The target was the RTX toxin-activating lysine-acyltransferase from Chitinibacteraceae.

Target sequence: MSEQTVDLVQLVEYAQAAFDRLPTLGPVAWLYGRDDAKKHLTLADLDWAVQPPLILDQCRLFMKDKMPLGFISWAYVPEDVHQRLLQGNTRLDPHEWKGGEHLWLIDIVTPFGQREEMLADLNLYLTQTWQIVGESPRVS

Starting minibinder sequence: MSAKEAYLEFLRRFGGSNPRIRESAEELLEEAEEMGASSIDFFFVFSPDEREVREYRISVEEVREVLEEAQ

Backbone model:
């Protein structure tokens, strides 16, 4: 009873964040269905594979008109997760997506090609979110 | 690899396929010069064969040099 009450607050917060992302989740799920490696994921797998980067806004969906073409997600992971990724273990728990210093691309789903062009565009997008001198927490 | 070398490699590799990459670098340089900045920007450099992304800090002067060299 009391555990369920605490879990309900956390569940409601998760549900709200996830529901705010439903318009994006649909196209992403459709796109995953086009990829031979991703099409066999279950609905439950969305909670660890897709929802965390959607909620954190650590992803980019590439569209042409209204058609999804590609999806890339990334994580900022701590050192122990970084070492696990270097060994080829790419599954992250939801809490592992943020809070570390190592940036990793986690999923790169481009079933229709243009992977190089999307990686280039992603680099521009990520670079544009950084501060210019005088605003950085690092001494300039 | 230095930040300048990494950024130059990025522009040479991707700039031909996506002209917005060079345009964005030019816009960033103009913004930094208008601010009178000494200037520090963070850039990500991708390797298509690696998923680990490295962060670099590059100066305004180095950005200018890279843009001239990557013509």
């Amino acid at each position: 009873m009391s555990e369920q009450t605490v879990d309900l607050v956390q569940l409601v917060e998760y549900a709200q964040a996830a529901f705010d992302r439903l318009p994006t989740l649909g196209p992403v799920a459709w796109l995953y269905g086009r990829d031979d490696a991703k099409k066999h994921l279950t609905l439950a797998d969305l909670d660890w594979a897709v929802q965390p980067p959607l909620i954190l806004d650590q992803c980019r969906l590439f569209m042409k008109d209204k058609m999804p073409l590609g999806f890339i997600s990334w994580a900022y992971v701590p050192e122990d997760v970084h070492q696990r990724l270097l060994q080829g273990n790419t599954r992250l728990d939801p809490h592992e997506w943020k809070g570390g210093e190592h940036l990793w691309l986690i999923d790169i789903v481009t079933p229709f090609g243009q992977r190089e062009e999307m990686l280039a565009d992603l680099n521009l997008y990520l670079t544009q979110t950084w501060q210019i001198v005088g605003e950085s927490p690092r001494v300039s | 690899m230095s930040a300048k070398e990494a950024y130059l490699e990025f522009l040479r590799r991707f700039g031909g396929s996506n002209p917005r990459i060079r345009e964005s670098a030019e816009e960033l340089l103009e913004e930094a010069e208008e601010m009178g900045a000494s200037s520090i920007d963070f850039f990500f450099v991708f390797s298509p064969d690696e998923r680990e992304v490295r962060e670099y800090r590059i100066s305004v002067e180095e950005v200018r040099e890279v843009l001239e060299e990557a013509q």

Every structure and binding outcome here was predicted by computation, and none was measured.

## Design 1

We began with three substitutions in the binder: R to E at position 13, F to V at 42 and F to Q at 44. Computed binding went down. In the parent sequence, R13 formed a salt bridge with target E116, F42 grazed target T127, and F44 had a backbone hydrogen bond to target N123. No reliable pose emerged, but glutamate at 13 plausibly turned an attraction into a repulsion.

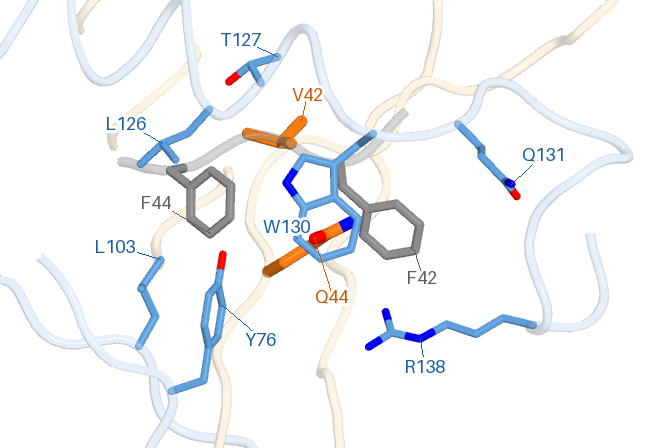
F to Q at 44 and F to V at 42 are overlaid on the parent pose near target T127 and W130, with old side chains gray, new ones orange and target residues blue. Dashes in these pictures mark polar contacts in a single prediction; the text follows the consensus of the predictions, so the two can differ.

## Design 2

Next came I to M at position 40, R to K at 51 and V to W at 53, and computed binding fell. Binder I40 had been peripheral, whereas loop residues R51 and V53 had made backbone hydrogen bonds with target L105 and L103, respectively. The variant could not be placed with confidence. Perhaps tryptophan was too bulky for that close pairing.

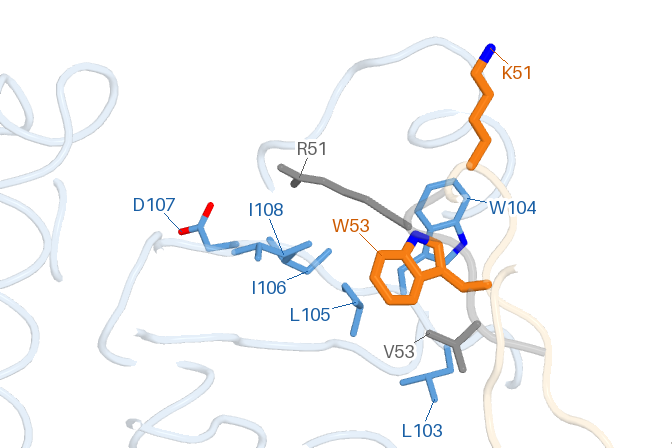
R to K at 51 and V to W at 53 are overlaid on the parent pose beside target L103, W104 and L105.

## Design 3

With F to H at position 14, A to P at 32 and R to M at 57, computed binding dropped. Binder F14 had rested against target E116 and A120, while the other two made only glancing contact. The new pose was uncertain, but histidine offers less hydrophobic surface, and proline may have disrupted the binder's second helix.

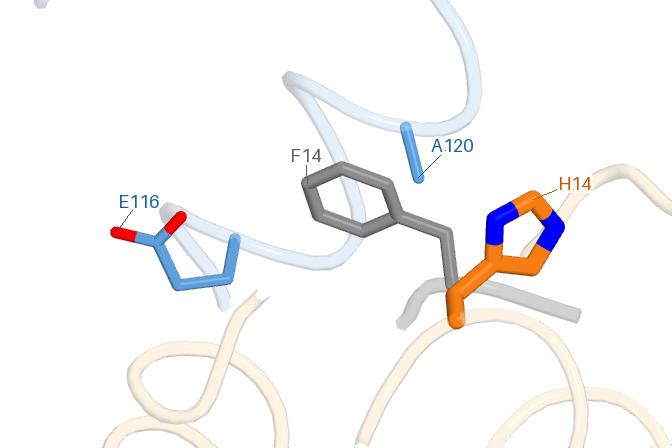
F to H at 14 appears with target E116 and A120.

## Design 4

Substituting A to F at position 32 and V to F at 53 lowered computed binding. Binder A32 had skimmed target I132, and V53 had nestled against target L103 and L105. Either new ring might have crowded its site, though there was no dependable pose to check.

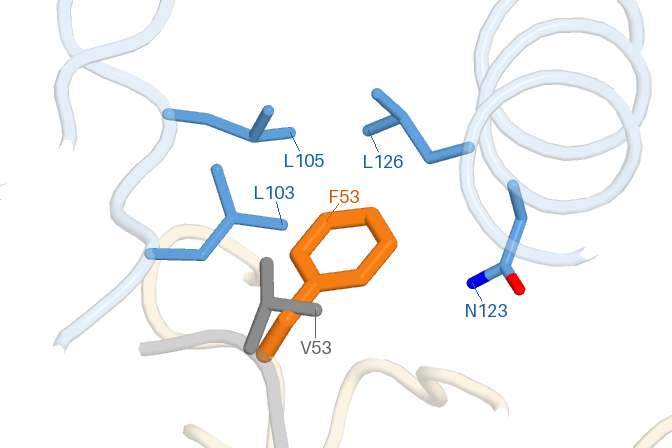
V to F at 53 is shown among target L103, L105, N123 and L126.

## Design 5

Here the substitutions were F to Y at position 14, F to P at 46 and R to E at 51. Computed binding declined, and the pose was unresolved. Binder F46 had no stable contact to lose, although proline could have reshaped its loop. Tyrosine added a hydroxyl near target A120, and glutamate may have been a poor partner for target W104 and L105, where R51 had packed.

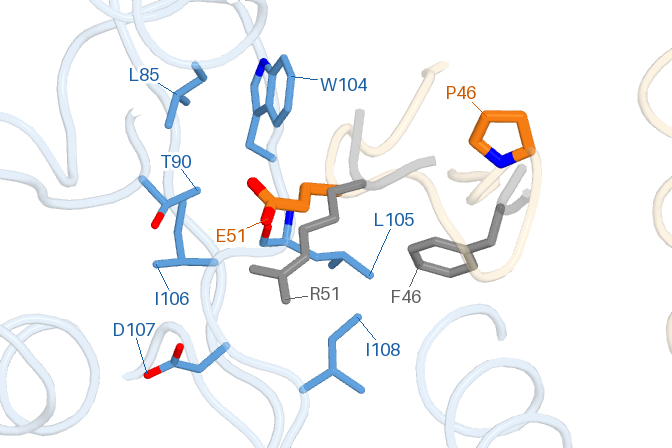
R to E at 51 and F to P at 46 are overlaid on the parent pose near target W104 and L105.

## Design 6

After F to E at position 46 and R to M at 51, computed binding was about level, so the parent sequence stayed. Binder E46 still had no lasting contact. M51 kept the backbone bond to target L105 and the packing against W104 and L105, and also reached I108. It lost arginine's hydrogen bond to target I106, along with the like charge near target R115.

The pose shifted, adding contacts with target W130 and P137 while giving up others with H82 and N123. Position 51 apparently did not need a positive charge.

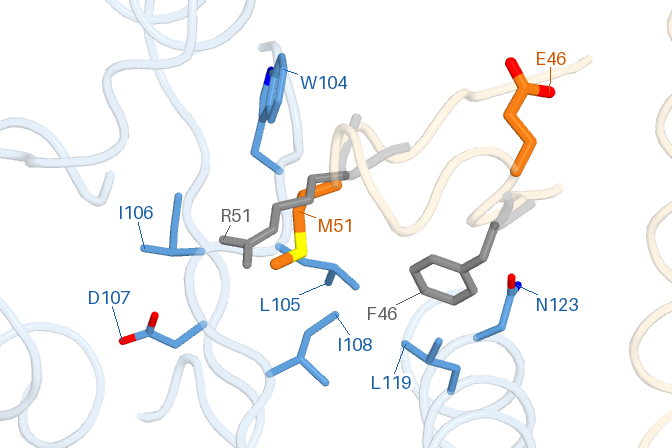
R to M at 51 and F to E at 46 appear with target W104, L105 and I108.

## Design 7

This design combined F to Y at position 14, S to E at 38 and R to E at 51, and computed binding went down. Binder S38 had only brushed target V133, and the new contacts were unclear. The substitutions at 14 and 51 were shared with design 5, which cast suspicion on that pair without separating them.

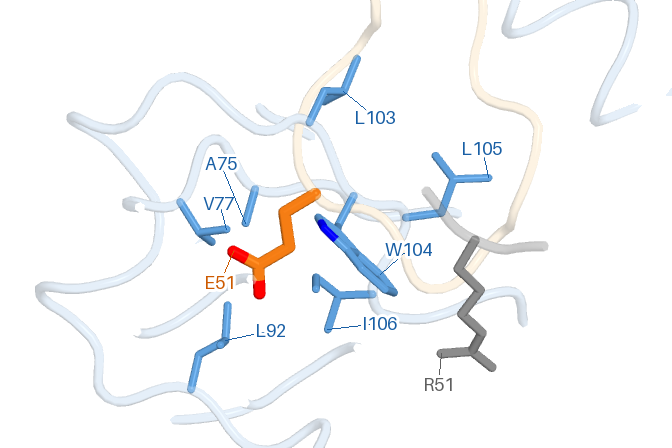
R to E at 51 is overlaid on the parent pose beside target W104, L105 and I106.

## Design 8

With S to I at position 17, A to G at 37 and S to E at 38, computed binding rose sharply. Serine 17, in the binder's first helix, had lacked a steady partner, but isoleucine lay against target E116 and E117. Even glutamates have carbon stems that a hydrophobic side chain can cover.

Binder E38 now leaned on target E135, a contact that their like charges would not explain. G37 remained marginal, and F44 lost its bond to target N123. No substitution could be credited alone, and all three entered the new parent sequence.

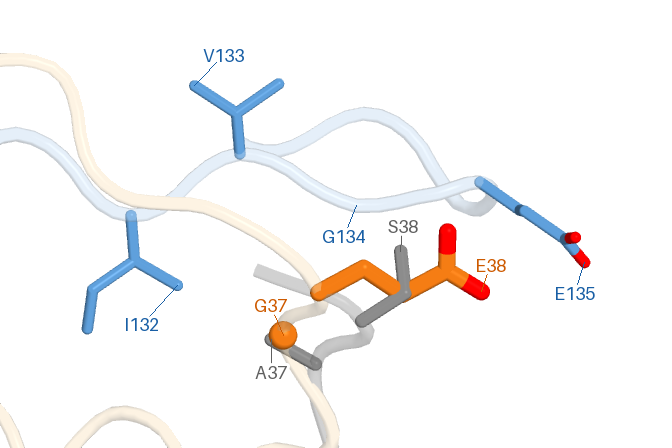
S to E at 38 and A to G at 37 appear near target V133 and E135, with the old binder overlaid on the new pose.

## Design 9

The substitutions F to R at position 14, R to W at 20 and S to W at 39 sent computed binding far down, leaving no trustworthy pose. Binder F14 had covered target L119 and A120, a nonpolar patch unlikely to suit arginine. R20 had only grazed target L124, but S39 had hydrogen-bonded to the backbone of target V133, where tryptophan may have been an obstruction.

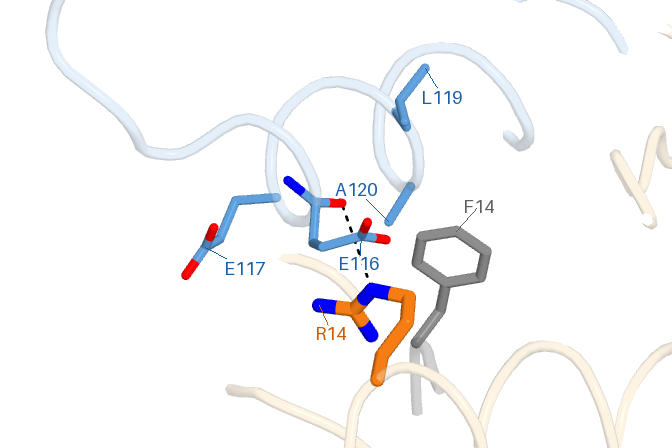
F to R at 14 is shown with target E116, E117, L119 and A120.

## Design 10

Then came I to Y at position 17, E to R at 38 and I to W at 58. Computed binding fell steeply, and the binder's placement was uncertain. Larger side chains may have spoiled the fit of I17 against target E116 and E117, or of E38 against target E135. Binder I58 had no consistent contact, so any effect there was probably indirect.

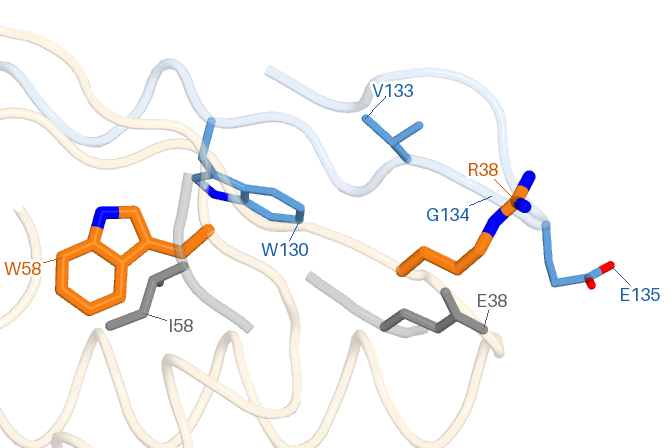
E to R at 38 and I to W at 58 appear with target W130, V133 and E135.

## Design 11

Combining E to D at position 38, D to P at 41 and E to F at 52 greatly reduced computed binding. Binder E38 had touched target E135, D41 had skirted target W130, Q131 and V133, and E52 had met target H82 and W104. Without a credible pose the cause stayed open, but proline lacks the backbone NH used in strand pairing.

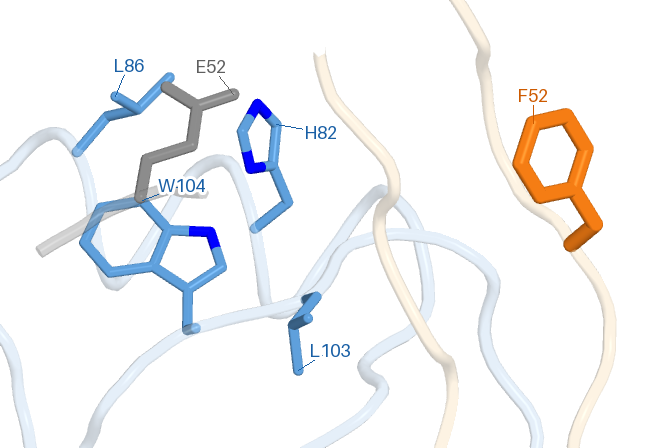
E to F at 52 is overlaid on the parent pose near target H82, L86 and W104.

## Design 12

With A to W at position 25, S to V at 39 and I to W at 40, computed binding plunged, and no clear pose remained. Valine removed the hydroxyl with which binder S39 could bond to target V133. Neither A25 nor I40 had steadily engaged the target, so the tryptophans may instead have strained the binder's own fold.

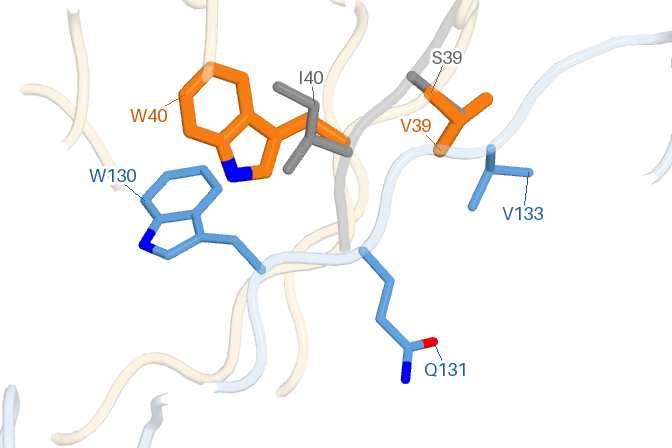
S to V at 39 and I to W at 40 are overlaid on the parent pose beside target W130, Q131 and V133.

## Design 13

Substituting D to E at position 41 and R to M at 57 brought a large fall in computed binding. Binder D41 had sat lightly by target W130, Q131 and V133, and R57 had pressed against that valine. The variant lacked a convincing pose, and these modest contacts did not explain the size of the loss.

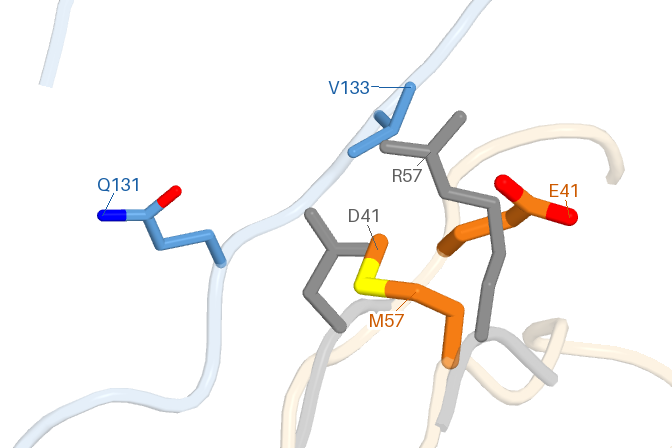
D to E at 41 and R to M at 57 are overlaid on the parent pose near target Q131 and V133.

## Design 14

This design carried F to T at position 10, I to N at 17 and F to T at 43. Computed binding went down sharply. Binder F10 had met target N123, I17 had covered target E116 and E117, and F43 had loosely bordered target L126 and T129. Although the pose was indeterminate, these polar replacements probably removed useful hydrophobic surface.

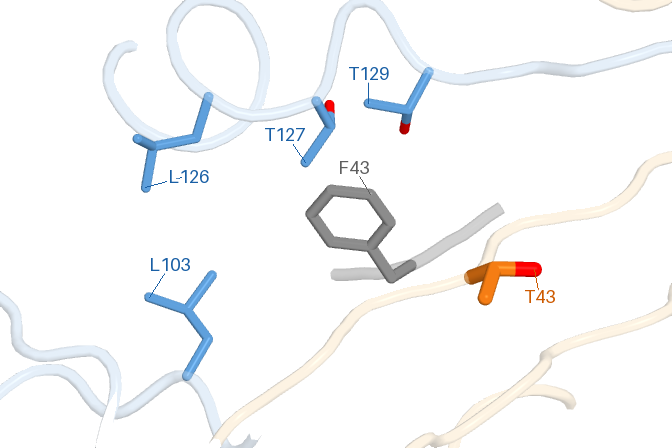
F to T at 43 is overlaid on the parent pose among target L103, L126, T127 and T129.

## Design 15

After Y to F at position 7, S to A at 24 and E to F at 52, computed binding went up. Binder F52 kept the contacts with target H82 and W104 and added L86, surroundings that plausibly preferred a ring to a carboxylate. Its presence here suggested that other substitutions had driven the loss in design 11.

Binder A24 settled against target T127, whereas serine had only brushed L124, and position 7 still made no regular contact. Elsewhere, binder F10, I17 and R20 gained packing with target W130, A120 and L124, respectively. This became the parent sequence.

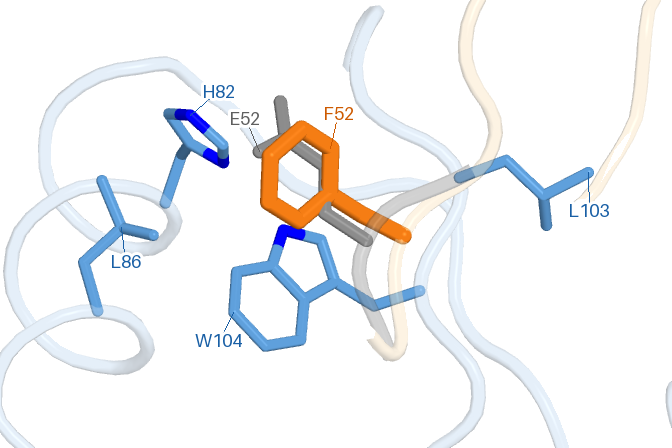
E to F at 52 appears with target H82, L86, L103 and W104.

## Design 16

Substituting G to A at position 37 and V to L at 53 raised computed binding, and both were kept. Binder L53 retained the backbone bond and packing with target L103 and extended to L126. Leucine may have supplied reach without the bulk of the rings in designs 2 and 4. The restored A37 stayed peripheral and E38 lost its packing against target E135, so neither glycine nor that contact seemed essential.

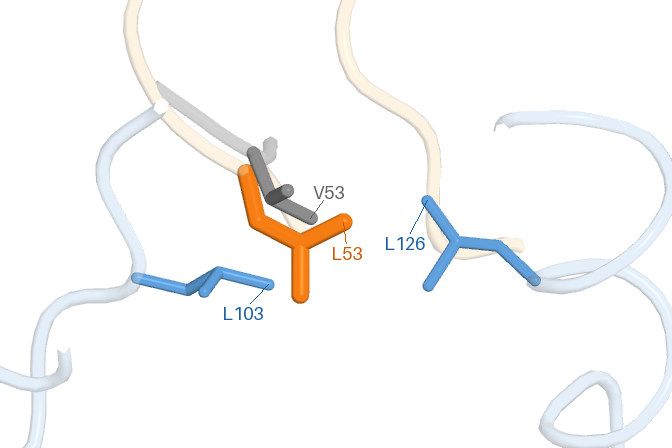
V to L at 53 is shown beside target L103 and L126.

## What the predictions favored

Design 16 was the best overall, with computed binding far above the start.

Its sequence was: MSAKEAFLEFLRRFGGINPRIREAAEELLEEAEEMGAESIDFFFVFSPDERFLREYRISVEEVREVLEEAQ

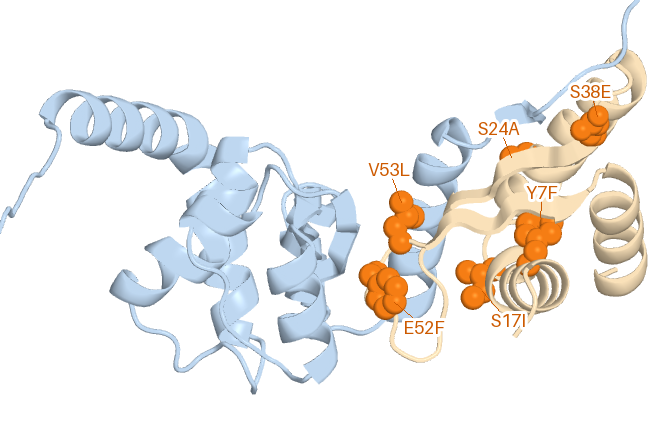
The whole final complex shows the target in pale blue and the binder in pale orange, with side chains that differ from the start as orange spheres.

On the binder's helices, the predictions favored hydrophobic F10, F14, I17, I21 and a small A24 along the target stretch from E116 to W130, with positive R13 opposite target E116. Binder L28, A32 and M35 gathered around target I132.

Along the binder's first strand, E38, S39 and D41 paired through their backbones with target V133 and Q131, while aromatic F42 and F43 covered target W130. In the binder's loop, the predictions accepted arginine or methionine at 51 and favored phenylalanine at 52 and leucine at 53, with backbone bonds to target L103 and L105.

They disfavored designs with proline in the contacting helix or strand, more polar residues at 10, 14, 17 or 43, glutamate at 13 or 51, replacements for S39, or aromatic rings at 53. Because every substitution came with others, these preferences remained inferences.